The target is a tautomerase from Alicyclobacillaceae.

Target sequence: MIIVRVHMLRGRSTELKHQLLRQLTEQTATTLGVERQSIRVFIVELEPDHWGIAGEPASKINGRSLSGSQSSAEEVEPRNHIVDSRN

Starting minibinder sequence: GKEEEKALKEIIKATKGMLEVIKEVVKEEEDEEMFLMHILIRAKKVPETFLEVEMKEPIPKKDAKKILKKAKKRAKNFPDLEFTITFKKVN

Backbone model:
């Protein structure tokens, strides 16, 4: 079973959200060669008032990602996290 | 807005790329430590927009290492996205 969760701010149309459900299901099924029945897609919408940055509600931030990103220009690199329970 | 929709399109494209890496690598069945894979793909400019993939089929340690290597190479094609790939050993 494969679980896909898409997180976004509230405000996309129902039509866009339905298209995402179909597209992510089809893309996952065709790419992995698995049955559609084994795929679950969830859309998780976030209200701007339901999260904060430095104690301020995100609704008070002008919707610019730059306001919360100091040196976040880090090179995107998969984390080397093979968690060995043996330590 | 338009930035969020652009980020979503990039994330969907990057997700397909990560799924292709999984398909390309995960072909072996071996008697070694097995891991559950989790992928997180986040838009740097719109960090509230992100996608997670949770694989419920465990994979061997060798495949996890190969996926990390190939995923790092693929991630360079998406400079506006941040990738986090985590493996948890099966109990």

All structures here are computed, and so is every verdict on whether a swap strengthens, weakens or preserves binding; nothing is measured.

## Variant 1: Met55 to Phe

Met55, in the binder's second strand, packs against the target's Ile2. Swapping it to Phe may make the binder more potent at binding the target than the starting design, and this variant becomes the parent.

Phe55 rests on the same Ile2. With the partner unchanged, the likely gain is in the fit: a broad, rigid ring can cover a hydrophobic side chain while giving up less freedom than flexible methionine.

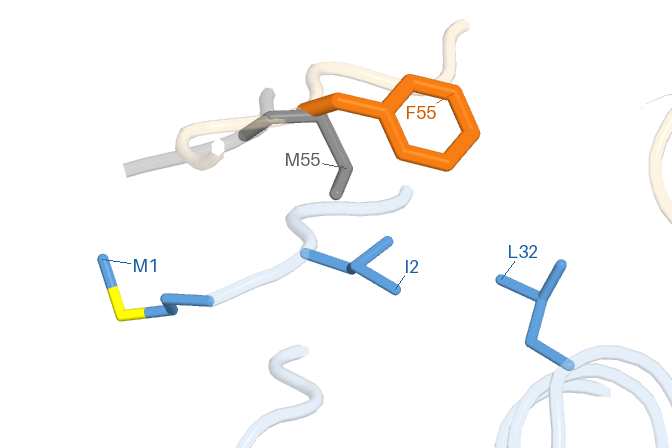
Met55 to Phe near the target's Met1, Ile2 and Leu32, with the old side chain gray, the new one orange and target residues blue. Each close-up shows one of several predicted models, with close polar atoms joined by dashes; the text goes by what most predictions agree on, which may be fewer bonds.

## Variant 2: Val53 to Ile

In the same binder strand, Val53 sits against the target's Val4. The swap to Ile is expected to leave binding about as it is, so the parent keeps Val.

Ile53 only grazes the target's Ile2, Ile3 and Val4. Elsewhere, binder Ile12 picks up the target's Leu24, and binder Leu19 its Gln27. Both Val and Ile suit a strand, and the extra carbon seems to redistribute the packing without improving it.

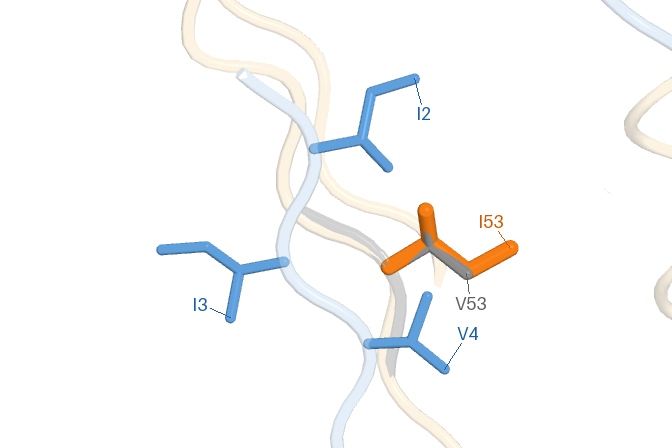
Val53 to Ile beside the target's Ile2, Ile3 and Val4, with the old binder superimposed on the new pose.

## Variant 3: Phe50 to Glu

Phe50, also in the second strand, packs on the target's His7 and makes a backbone-to-backbone hydrogen bond with it. The model suggests that Glu here leaves affinity far lower than the parent's, and the swap is dropped.

Glu50 keeps both kinds of contact, but the binder shifts, bringing its Lys44, Pro47 and Lys72 against the target's Ser69, Leu66 and Ala73, respectively. A carboxylate is costly to pull out of water and probably covers His7 less well than an aromatic ring. More contacts need not mean a better design.

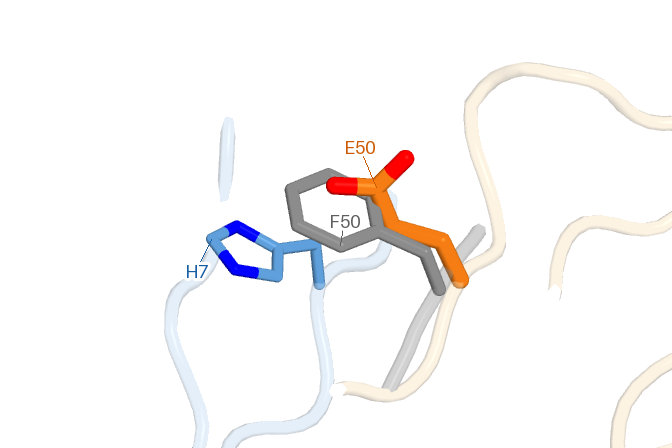
Phe50 to Glu next to the target's His7.

## Variant 4: Phe83 to Trp

Phe83 lies in the binder's third strand and has no stable contact with the target. With Trp in its place, the binder may be about as potent as the parent, which is retained.

The larger ring just brushes the target's Arg79, apparently too lightly to matter.

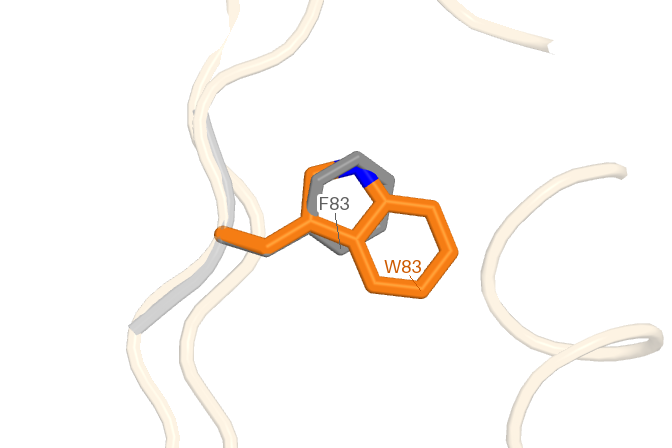
Phe83 to Trp, with the old binder superimposed on the new pose and no target residue near enough to draw.

## Variant 5: Lys23 to Arg

Lys23, on the binder's first helix, packs on the target's Leu32 and hydrogen-bonds to that residue's backbone. Arg is expected to bind much the same, and Lys stays.

Arg23 still leans on Leu32, while its hydrogen bond moves to the backbone of the target's Thr31. Either side chain offers a long hydrocarbon stem with a hydrogen-bond donor at the tip, which seems to be all this spot at the end of the target's helix needs.

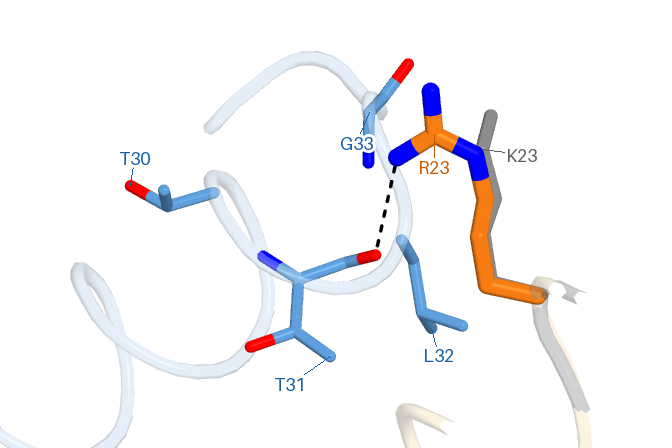
Lys23 to Arg by the target's Thr30, Thr31, Leu32 and Gly33, with the old binder superimposed on the new pose.

## Variant 6: Leu19 to Ile

From the binder's first helix, Leu19 nestles against the target's Thr28, Thr31 and Leu32. The model puts affinity with Ile far below the parent's, so Leu is kept.

Ile19 reaches the same residues, but binder Ile22 loses its contact with the target's Leu32. Ile is as large and as hydrophobic as Leu, which points to shape as the cause. Its branch lies closer to the backbone and may disturb how the two helices meet.

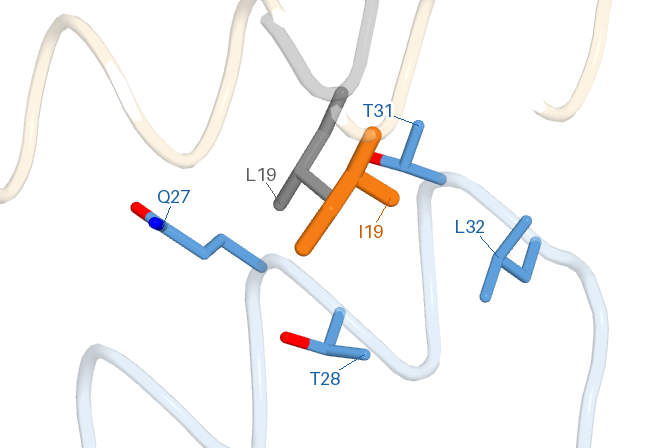
Leu19 to Ile among the target's Gln27, Thr28, Thr31 and Leu32.

## Variant 7: Thr84 to Lys

In the parent, Thr84 of the third strand makes only glancing contact with the target's Arg79. Swapping it to Lys may leave potency about equal, and the parent stands.

Lys84 finds no lasting partner. Acidic target residues lie nearby, but a flexible positive charge probably earns little unless it settles against one of them.

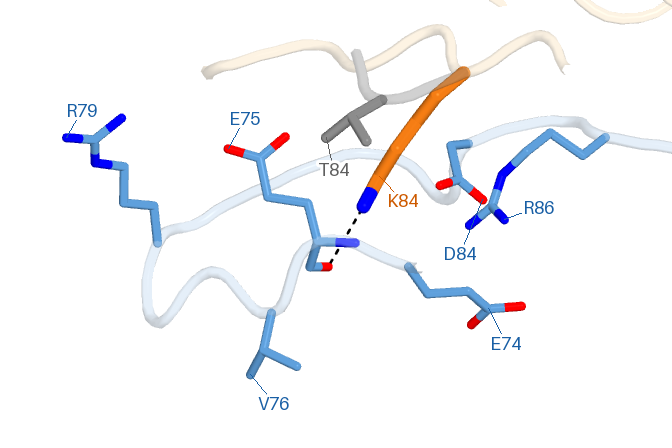
Thr84 to Lys near the target's Glu74, Glu75, Val76, Arg79, Asp84 and Arg86.

## Variant 8: Val90 to Ile

Val90 sits in the loop at the binder's C-terminus and does not reliably touch the target. Ile is expected to leave binding essentially unchanged and is not carried forward.

The binder's placement shifts, yet Ile90 likewise stays clear of the target. A conservative swap away from the interface presumably has little to act on.

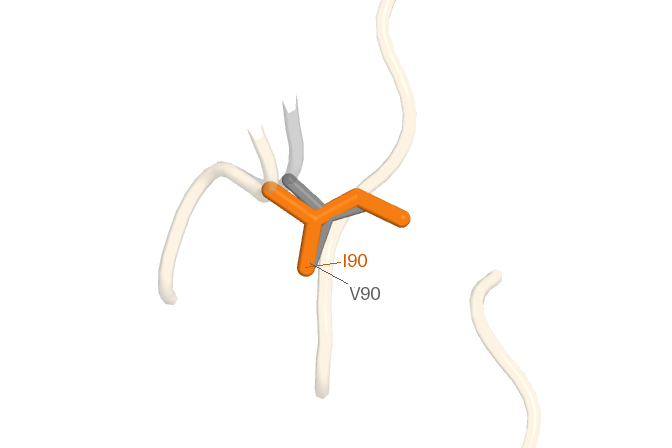
Val90 to Ile, with the old binder superimposed on the new pose and no target residue within drawing range.

## Variant 9: Ile12 to Val

Ile12, in the binder's first helix, packs on the target's Leu20 and Gln23, and its backbone hydrogen-bonds to the target's Gln27. The model suggests that Val leaves affinity roughly where it was, so Ile remains.

Val12 keeps Gln23 and the hydrogen bond but trades Leu20 for Leu24. Binder Leu8 takes over the contact with Leu20, and binder Glu5 meets the target's Leu16. Neighbors appear to make up for the smaller side chain.

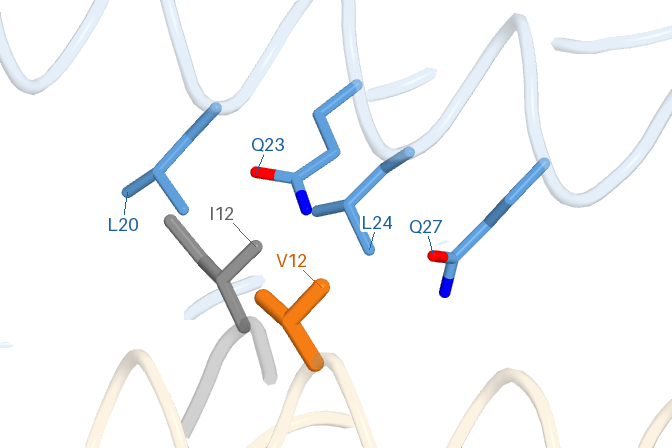
Ile12 to Val facing the target's Leu20, Gln23, Leu24 and Gln27.

## Variant 10: Leu68 to Ala

Leu68 belongs to the binder's second helix and has no persistent target contact. Trimming it to Ala may leave the binder about as potent as before, and the parent is unchanged.

Ala68 makes no steady contact either, so the lost bulk probably contributed little to the interface. This does not tell us whether the binder's own fold is equally stable.

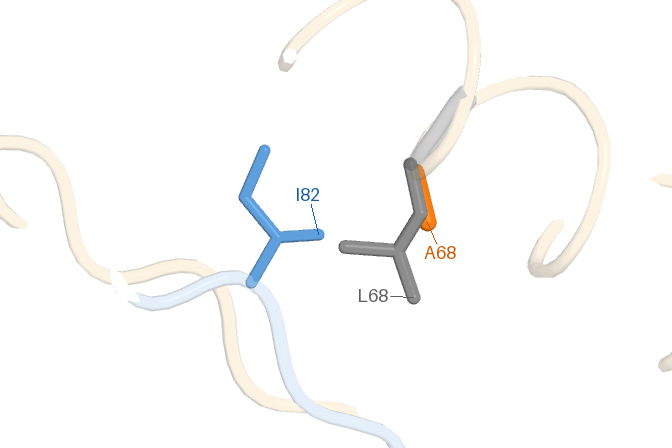
Leu68 to Ala near the target's Ile82, with the old binder superimposed on the new pose.

## Variant 11: Pro47 to Lys

Pro47, in the loop leading into the binder's second strand, lies against the target's Trp51. The swap to Lys is expected to weaken binding and is discarded.

Lys47 loses Trp51 and merely skims the target's Gln70. Proline rings pack well on aromatic faces and also restrain the backbone, and lysine probably gives up both advantages.

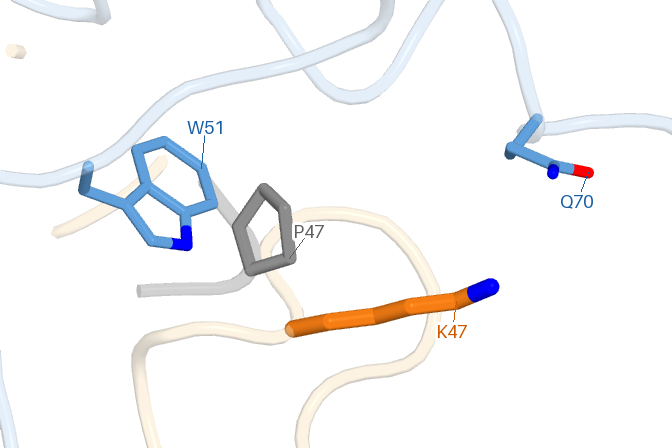
Pro47 to Lys with the target's Trp51 and Gln70.

## Variant 12: Glu48 to Pro

Next along the binder's loop, Glu48 packs on the target's Leu9 and Trp51. The model suggests that Pro raises affinity above the parent's. This variant, which also carries Phe55, becomes the new parent.

Pro48 touches the same residues, and the binder settles into a shifted position. A compact nonpolar ring plausibly suits this hydrophobic patch better than a charged side chain. It may also stiffen the loop just before the strand pairs with the target.

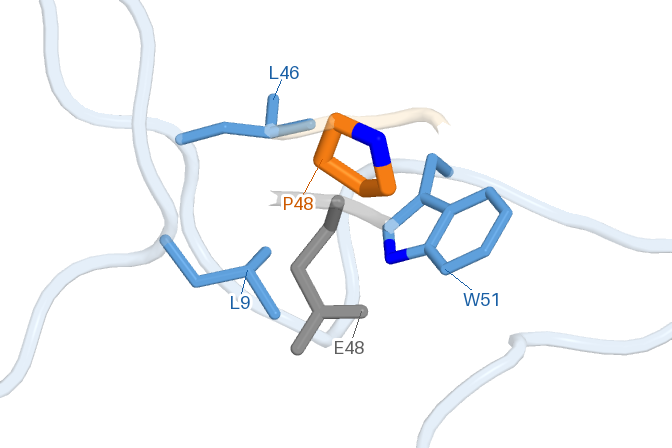
Glu48 to Pro against the target's Leu9, Leu46 and Trp51.

## Variant 13: Leu19 to Ser

Binder Leu19, which packs on the target's Thr28, Thr31 and Leu32, is now swapped to small, polar Ser. This may render the binder far less potent than the parent, and Leu again stays.

Ser19 reaches only Thr31. The binder also loses the hydrogen bonds from Ile12 to the target's Gln27 and from Lys23 to its Leu32, along with Glu20's packing on Thr31. New contacts from binder Glu4, Glu5 and Phe55, to the target's Arg12, Leu16 and Leu32 respectively, do not compensate. Taken with the Ile variant, this suggests that the site needs both leucine's bulk and its shape.

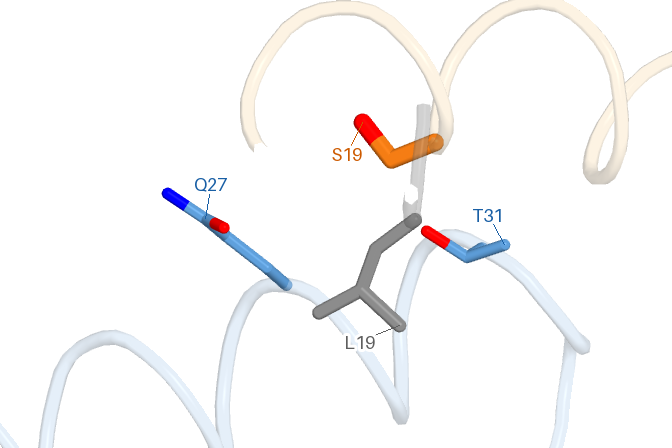
Leu19 to Ser by the target's Gln27 and Thr31, with the old binder superimposed on the new pose.

## Variant 14: Glu28 to Asp

Glu28 lies in the loop after the binder's first helix and makes no steady contact with the target. Shortening it to Asp is expected to improve binding, and the swap joins Phe55 and Pro48 in the new parent.

Asp28 does not engage the target either, so contacts cannot explain the gain. An effect on the loop's own shape is possible, but that is a guess.

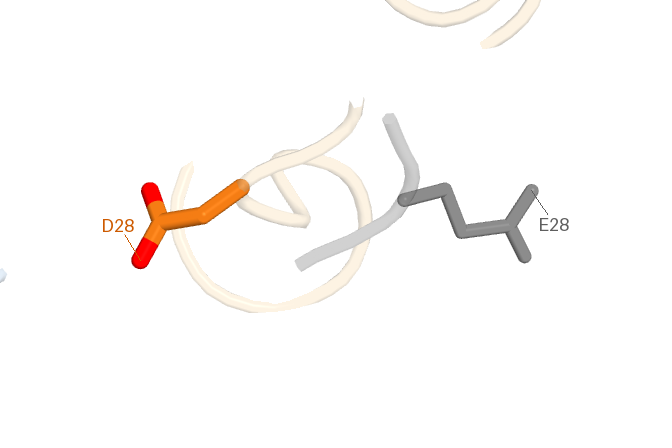
Glu28 to Asp, with the old binder superimposed on the new pose and no target residue close enough to show.

## Variant 15: Lys89 to Arg

Lys89, at the end of the binder's third strand, has no regular partner on the target. With Arg, the modelled affinity stays about where it was, and the parent keeps Lys.

Arg89 lightly touches the target's Ser85. The charge is the same, and so faint a contact probably adds little.

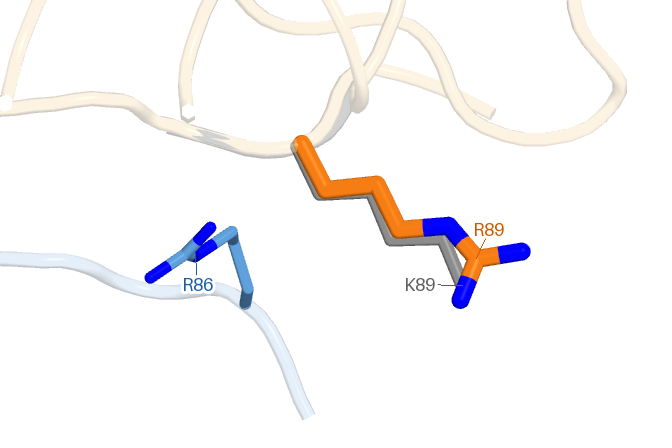
Lys89 to Arg near the target's Arg86.

## Variant 16: Lys16 to Phe

Lys16, on the binder's first helix, packs against the target's Gln27. The swap to Phe may leave the binder about as potent as the parent and is not adopted.

Phe16 spreads across the target's Leu24, Gln27 and Thr28. However, binder Ile12 loses both its packing on the target's Leu20 and its hydrogen bond to Gln27, and binder Leu51 comes away from Leu24. The ring seems to win its contacts at its neighbors' expense.

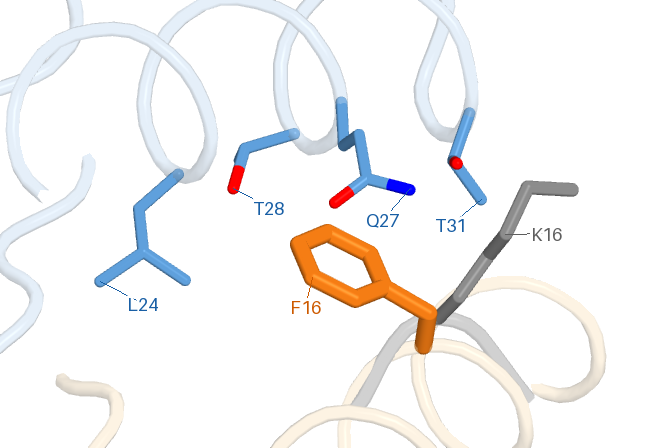
Lys16 to Phe against the target's Leu24, Gln27, Thr28 and Thr31.

## The best design and what the target wants

The best design is variant 14, combining Met55 to Phe, Glu48 to Pro and Glu28 to Asp. It is predicted to bind far better than the starting design, and its interface is modelled with confidence.

Final sequence: GKEEEKALKEIIKATKGMLEVIKEVVKDEEDEEMFLMHILIRAKKVPPTFLEVEFKEPIPKKDAKKILKKAKKRAKNFPDLEFTITFKKVN

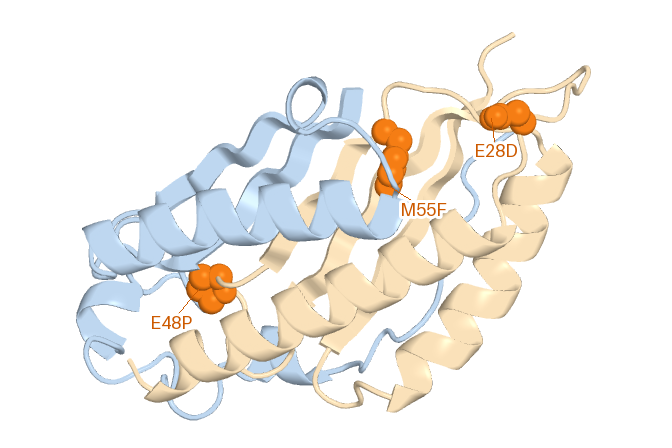
The final complex, with the target pale blue, the binder pale orange and side chains that differ from the start as orange spheres.

The predictions favor a binder that pairs a strand with the target's first strand. Binder Phe50, Glu52, Glu54 and Lys56 make backbone hydrogen bonds to the target's His7, Arg5, Ile3 and Met1, respectively, and Glu54 adds a salt bridge to Arg5. Aromatic rings are preferred at binder positions 50 and 55, over the target's His7 and Ile2, while binder Leu51 packs on its Val4, Val6 and Leu24. Just before this strand, prolines at 47 and 48 suit the target's Trp51, with Pro48 also reaching Leu9 and Leu46.

The binder's first helix supplies the rest, from Glu4's salt bridge with the target's Arg12 to Leu19 against its Thr28, Thr31 and Leu32. The predictions strongly prefer Leu at 19, but accept Ile or Val at 12, Lys or Phe at 16, and Lys or Arg at 23. They also favor Asp at 28, for no evident reason.

The swaps they advise against are Ile or Ser at 19 and charged side chains in place of Phe50 or Pro47. Those tried in the binder's second helix, third strand and tail bring no predicted gain.